Q: Which surface of the target does the binder cover?

A: The target is a DNA-binding protein from Actinomycetes, possibly a single domain of it. Two helices of the minibinder cover a patch of short helices and loops, rich in basic side chains and glycine. Structures and binding outcomes here are all computed, and none has been checked by experiment.

Q: The target sequence is: MTEDRAAVPPSDLTPRIGKVATRELAHHGYTRYEDLTRATAKELLAIHGVGPTSIRILGEELAERGSGFREG

The starting binder is: SLEREIRRLQQYQTDLREQIEELRELRRLRRRVRREARRNAPSASRALRRRFRRALREIRRKIVDARGNIAELRQSIRKQRRIVRRARRRAQ

Computed backbone of the complex, before any changes:
Amino acid sequence: MTEDRAAVPPSDLTPRIGKVATRELAHHGYTRYEDLTRATAKELLAIHGVGPTSIRILGEELAERGSGFREG
Amino acid sequence: SLEREIRRLQQYQTDLREQIEELRELRRLRRRVRREARRNAPSASRALRRRFRRALREIRRKIVDARGNIAELRQSIRKQRRIVRRARRRAQ
Repeated sequence: MTEDRAAVPPSDLTPRIGKVATRELAHHGYTRYEDLTRATAKELLAIHGVGPTSIRILGEELAERGSGFREG
Repeated sequence: SLEREIRRLQQYQTDLREQIEELRELRRLRRRVRREARRNAPSASRALRRRFRRALREIRRKIVDARGNIAELRQSIRKQRRIVRRARRRAQ
């Protein structure tokens, strides 16, 4: 039996969103800023543990990188 | 499973406590920086005043983030409690 530590991939996302949002986003495959460009803000907001504050912060970080959530 | 949902609730509660402590630390830092800015105000250069304003703006941003995260985490905890309650009923 392998160790029971289920490894969630390391996240590049800003710690400003808090540990819950980071963990829930990683579980859904969102660990890098380019991953976020594949999803609309609405889709991400639907994830349990991801709230409007997380979306605002991530939107700010994406904009600083010349990027954004998928439009839709 | 019921056990998985209880673990998730406990994780959220731990994260909430940590976020509340961080907010308290940020408020203390803001008070210290405000006090220092007032102390230097009579003779402060333009550059020094800009530095204080920048520092306070950055602290304020972190406080706003922390407050939003706390409020939304409380909502998530309420939802997770309902999820655990339903899981318990199904396990009976």

Each design edits the baseline, the best binder so far. Could glutamine 11 to arginine, with arginine 61 to glutamine, boost affinity for the target?

A: No, predicted binding falls sharply, and the model cannot place the binder reliably. Gln11, on the first helix, grazes the target's Arg23, so arginine there may be repelled. Arg61, on the second, rests against the target's Arg16 despite their matching charges, and glutamine may lose that packing. Either edit could be responsible.

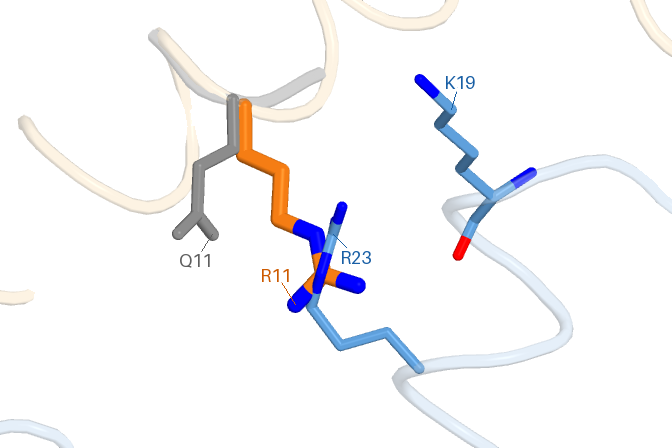
Glutamine 11 to arginine, overlaid on the baseline pose near target Lys19 and Arg23, with the old side chain gray, the new one orange and target residues blue. Throughout, dashed lines are the polar contacts of just the one model drawn; the text goes by what most predictions agree on, which may be fewer bonds.

Q: Is glutamate 72 to leucine, with glutamine 80 to asparagine, a favourable change?

A: It is predicted to be very unfavourable, with no dependable binding arrangement. Glu72 lies against the target's Gly51, Pro52 and Thr53, hydrogen bonding to the threonine's backbone and side chain. Leucine cannot make those bonds, and the shorter Asn80 may miss the bond Gln80 makes to target His48.

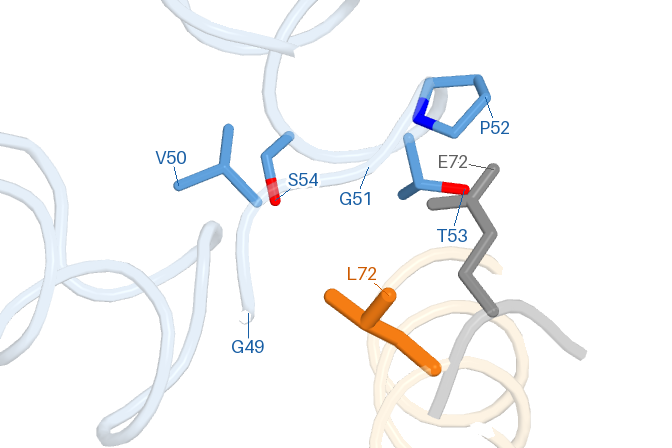
Glutamate 72 to leucine, beside the target stretch from Gly49 to Ser54.

Q: Is binding better after glutamine 11 to lysine and glutamate 72 to glutamine, or not?

A: It is predicted to be much worse, and the binder's position becomes uncertain. Glutamine keeps glutamate's shape but lacks its charge, which may matter beside the backbone NH of target Thr53. Lys11 also brings positive charge near target Arg23, so the cause is ambiguous.

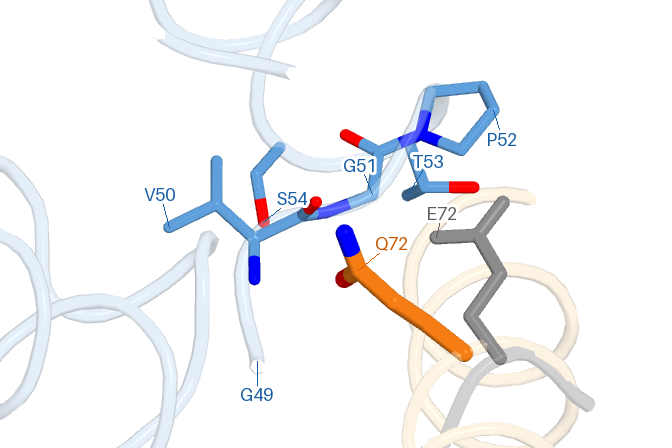
Glutamate 72 to glutamine, overlaid on the baseline pose beside target Gly49 to Ser54.

Q: Predict the consequence of arginine 8 to threonine and aspartate 65 to glutamate for target engagement.

A: Engagement is expected to be far weaker, with no trustworthy pose. Threonine cannot replace Arg8's salt bridge to target Glu24. Asp65 bridges the target's Arg16 and Arg56 while touching Ile57; glutamate keeps the charge, but its extra length may not fit there.

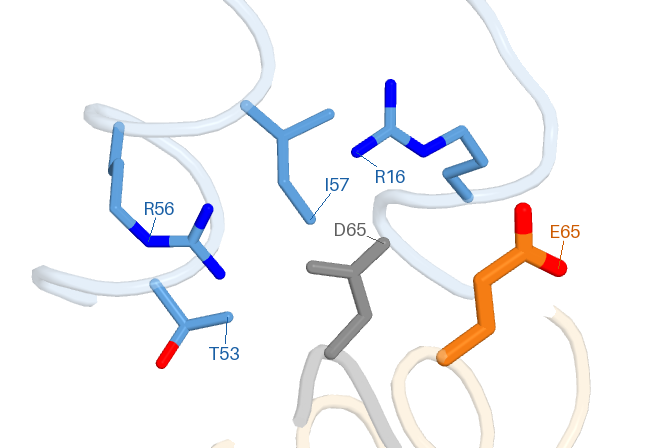
Aspartate 65 to glutamate, among target Arg16, Thr53, Arg56 and Ile57.

Q: Could tyrosine 12 to leucine, with leucine 73 to aspartate, boost affinity?

A: Yes, predicted binding improves, and this becomes the baseline. Leu12 keeps the tyrosine's contact with target Val20 but gives up its packing on His48 and its hydrogen bond to Glu24. Asp73 touches Val20, as the leucine does. These contacts don't explain the gain, though added negative charge may suit this basic surface.

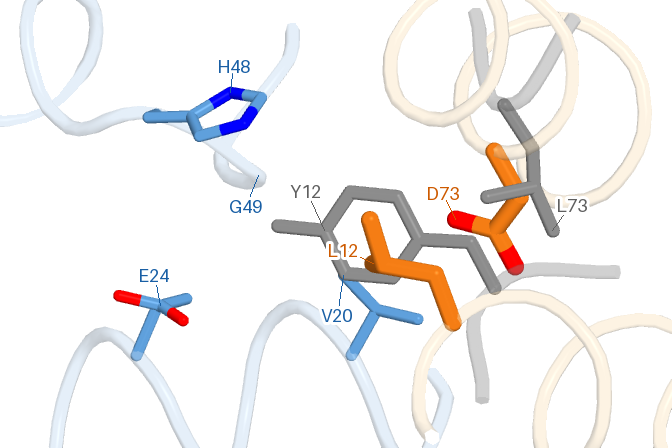
Tyrosine 12 to leucine and leucine 73 to aspartate, near target Val20, Glu24, His48 and Gly49.

Q: Would leucine 12 to tyrosine, with aspartate 73 to arginine, be favourable?

A: No, the prediction is strongly unfavourable, and no convincing complex forms. Both baseline residues touch target Val20. Tyrosine fits in the starting binder, so suspicion falls on the long, positive Arg73, though the two may simply crowd each other.

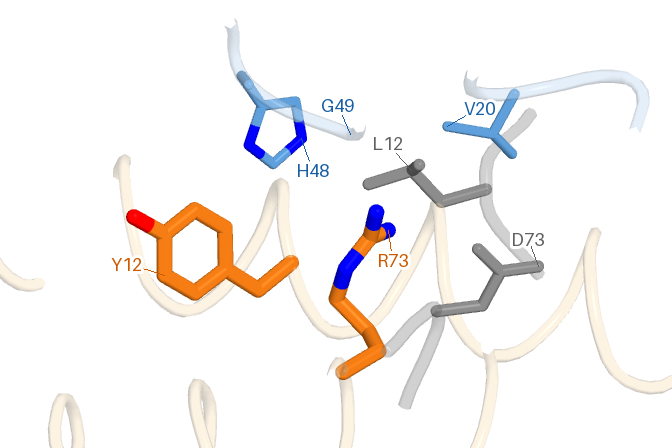
Aspartate 73 to arginine and leucine 12 to tyrosine, near target Val20, His48 and Gly49.

Q: Is binding better after aspartate 15 to glutamate and glutamate 72 to aspartate?

A: Better, yes, in the prediction, and both edits carry into the baseline. Asp15 touches the target's Lys19 and Val20 and forms a salt bridge with Arg23. Glu15 gives up that bridge, lies against Gly18 and Val20, and hydrogen bonds to the backbone of Lys19 and Val20.

Asp72 loses contact with target Pro52 but keeps its bonds to Thr53, and the binder's Gly68 gains a backbone hydrogen bond to that threonine. Carboxylates suit the exposed NH groups near the start of a helix, and these lengths may seat them better, though neither edit can be credited separately.

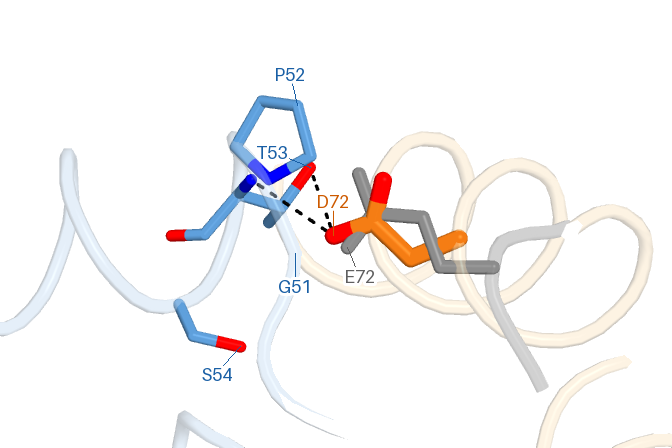
Glutamate 72 to aspartate, beside target Gly51, Pro52, Thr53 and Ser54.

Q: What do glutamate 18 to aspartate and glutamate 25 to asparagine do to engagement?

A: Predicted engagement hardly changes, so the baseline stands. The shorter Asp18 loses the salt bridge to target Lys19, and position 25 makes no lasting contact either way. That bridge appears dispensable, perhaps because water competes for it.

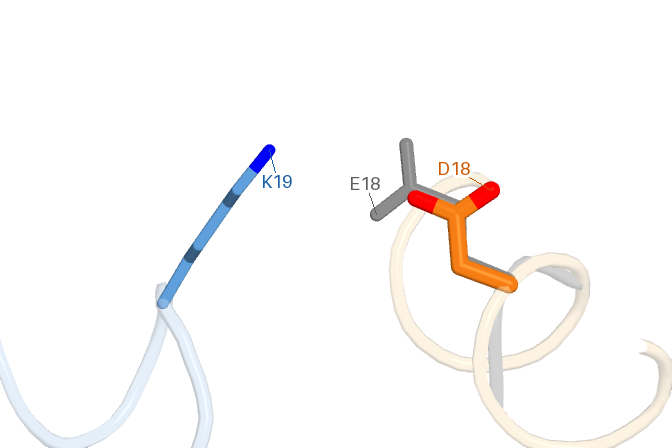
Glutamate 18 to aspartate, near target Lys19.

Q: Could arginine 4 to lysine, with lysine 79 to glutamine, raise affinity?

A: No, modelled binding stays about level. Lys4 drops the arginine's contact with the like-charged Arg5 of the target. Gln79 keeps the lysine's packing on target His48 and adds a hydrogen bond. Both look helpful, yet together they bring no clear gain and are not kept.

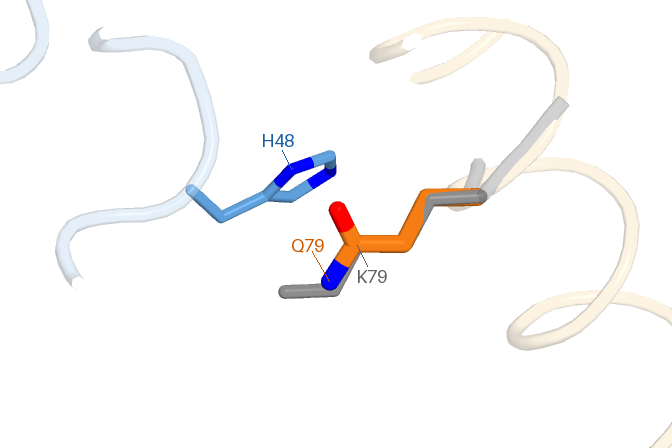
Lysine 79 to glutamine, beside target His48.

Q: Are glutamine 19 to glutamate and serine 76 to alanine favourable?

A: They are predicted to be neutral, and the baseline stays. Glu19 loses the glutamine's faint contact with target Gly18, while Ala76 brushes the target's His48 and Gly49 just as serine does. The serine's hydroxyl seems unnecessary.

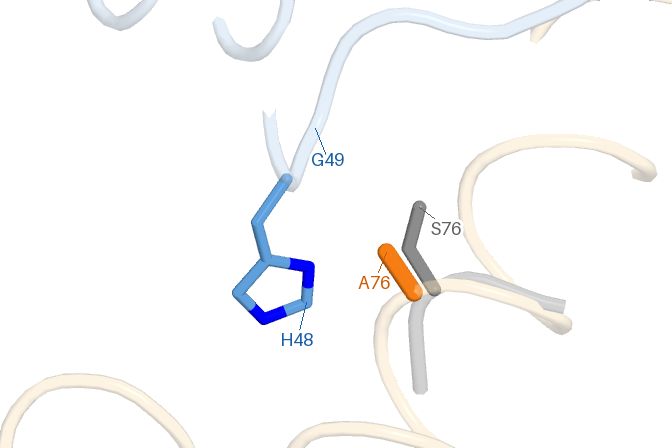
Serine 76 to alanine, near target His48 and Gly49.

Q: Is binding better with arginine 61 to glutamate and valine 64 to aspartate?

A: No, it is computed to be far worse, and the binder shifts on the target. Glu61 leaves the target's Arg16, forms a salt bridge with Arg56, and meets Thr53 through packing and a backbone hydrogen bond. Asp64 loses the valine's light touch on Arg56. The added acids may pull the binder out of register, so negative charge does not help everywhere.

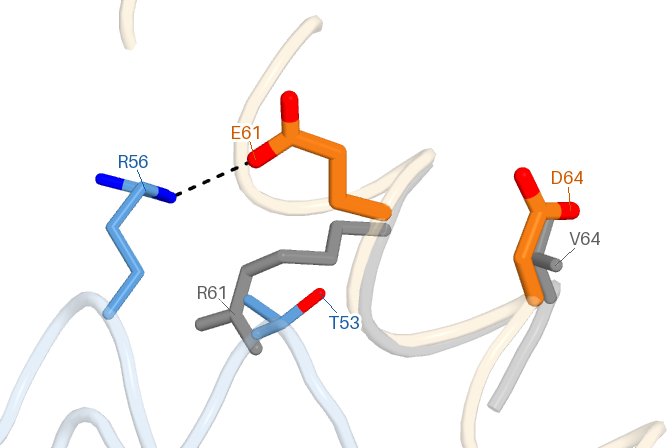
Arginine 61 to glutamate and valine 64 to aspartate, near target Thr53 and Arg56, with the old binder overlaid on the new pose.

Q: Predict the effect of asparagine 69 to glutamine and lysine 79 to alanine on engagement.

A: Engagement is expected to be weaker. Asn69 hydrogen bonds to the backbone of target Arg16. The longer Gln69 bonds instead to the Ile17 backbone and to Ser54, touching Ile17 and Thr53, and the binder's Asp72 gains a bond to the Ser54 backbone. Ala79 hardly reaches target His48. The new bonds apparently fail to repay the lost bond, the lost packing, or both.

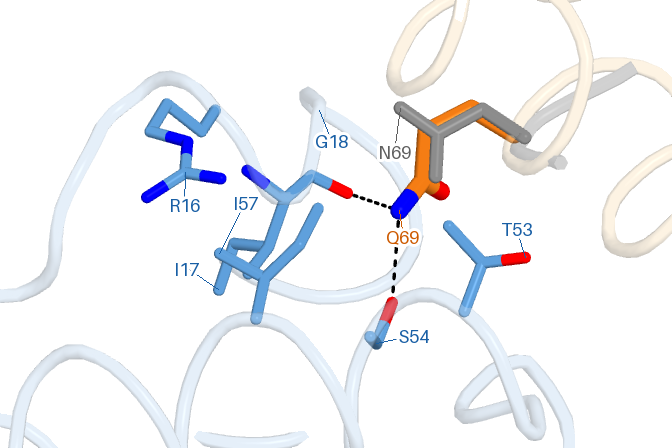
Asparagine 69 to glutamine, among target Arg16, Ile17, Gly18, Thr53, Ser54 and Ile57.

Q: Could aspartate 72 to leucine, with lysine 79 to aspartate, strengthen binding?

A: No, predicted binding drops steeply, without a credible pose. Leucine again removes the side-chain hydrogen bonds to target Thr53, and the short Asp79 may not reach target His48. Each design lacking an acid at 72 fares badly, although each also carries another edit.

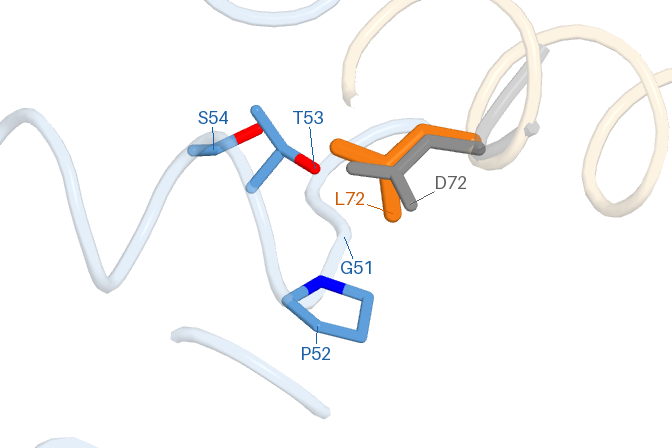
Aspartate 72 to leucine, overlaid on the baseline pose beside target Gly51 to Ser54.

Q: Is aspartate 72 to glutamate, with isoleucine 83 to aspartate, favourable?

A: It is predicted to be highly unfavourable. Glu72 keeps the bonds to target Thr53 and regains Pro52, but the binder's Gly68 loses its bond to Thr53. Asp83 loses the isoleucine's slight contact with target His48, and the binder's Gln80 stops bonding to that histidine. The longer acid may hold the helix away, but earlier baselines tolerate it, so Asp83 may share the blame.

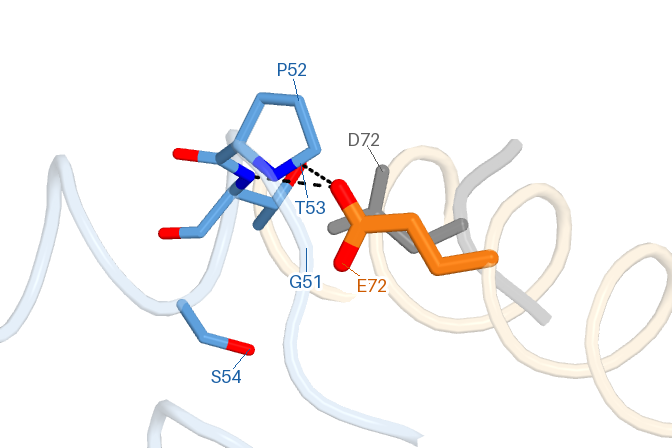
Aspartate 72 to glutamate, beside target Gly51, Pro52, Thr53 and Ser54.

Q: Is binding better after leucine 12 to tyrosine and lysine 79 to arginine?

A: It is essentially unchanged in the prediction, and the baseline holds. Tyr12 keeps target Val20 and recovers the His48 contact and Glu24 hydrogen bond, while Arg79 rests on His48 as lysine does. Tyrosine's acceptability here suggests that position 73 drives the earlier gain and loss involving position 12, though the accompanying residues differ.

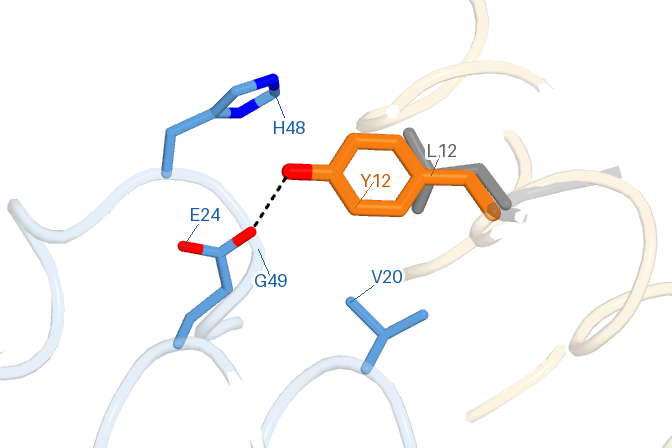
Leucine 12 to tyrosine, near target Val20, Glu24, His48 and Gly49.

Q: What follows for engagement from glycine 68 to proline and isoleucine 83 to leucine?

A: Far weaker engagement is predicted, with no settled placement of the binder. Gly68 bonds through its backbone to target Thr53, and proline adds bulk there and tends to kink a helix. It is a likelier cause than the mild edit at 83, which only skims target His48.

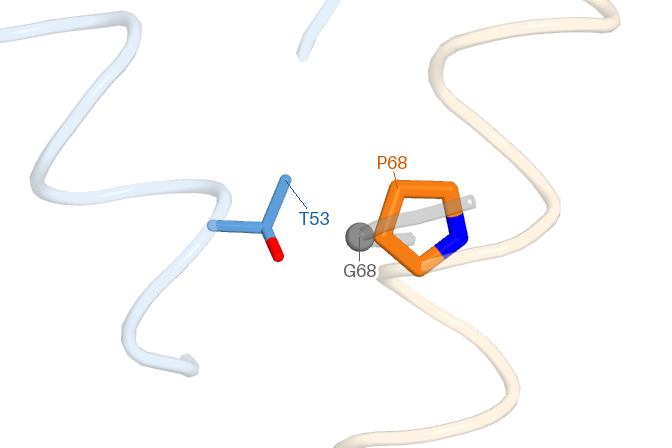
Glycine 68 to proline, beside target Thr53.

Q: Which design is best overall?

A: The one combining tyrosine 12 to leucine, aspartate 15 to glutamate, glutamate 72 to aspartate and leucine 73 to aspartate. It is predicted to bind far better than the start, with a confidently modelled interface.

Its sequence is: SLEREIRRLQQLQTELREQIEELRELRRLRRRVRREARRNAPSASRALRRRFRRALREIRRKIVDARGNIADDRQSIRKQRRIVRRARRRAQ

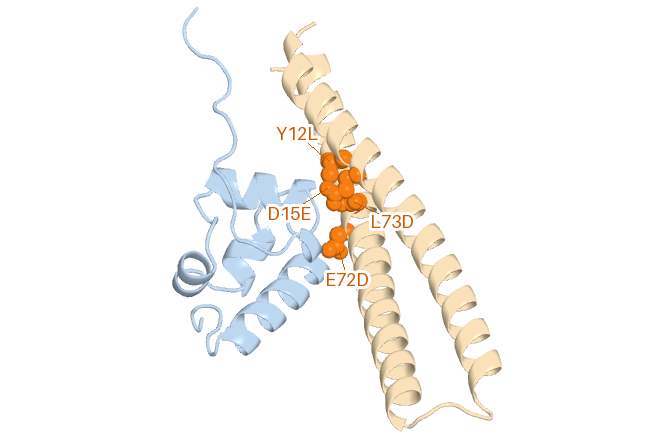
The final complex, with the target pale blue, the binder pale orange and side chains that differ from the start as orange spheres.

Q: What does this target want from a binder?

A: The predictions favour well-placed acids: Glu15 at the backbone of target Lys19 and Val20, Asp72 at target Thr53, and Asp65 between target Arg16 and Arg56. Alongside them, they favour Gly68 for a close approach to Thr53, Asn69 for the Arg16 backbone, and Asp73, although it has no steady contact in the final model.

Binder position 12 takes leucine or tyrosine against target Val20. Target His48 is met by Gln80 and a long side chain at 79, whether lysine, glutamine or arginine. Binder positions 4, 18, 19, 25 and 76 tolerate the modest edits tried.

Since the edits come in pairs, the warnings are inferences. The predictions argue against positive charge at binder positions 11 or 73, losing the acid at 72, proline at 68, replacing Arg61, longer side chains at 65 or 69, and acids at 64, 79 or 83. Where a charge sits appears to matter more than how many contacts an edit adds.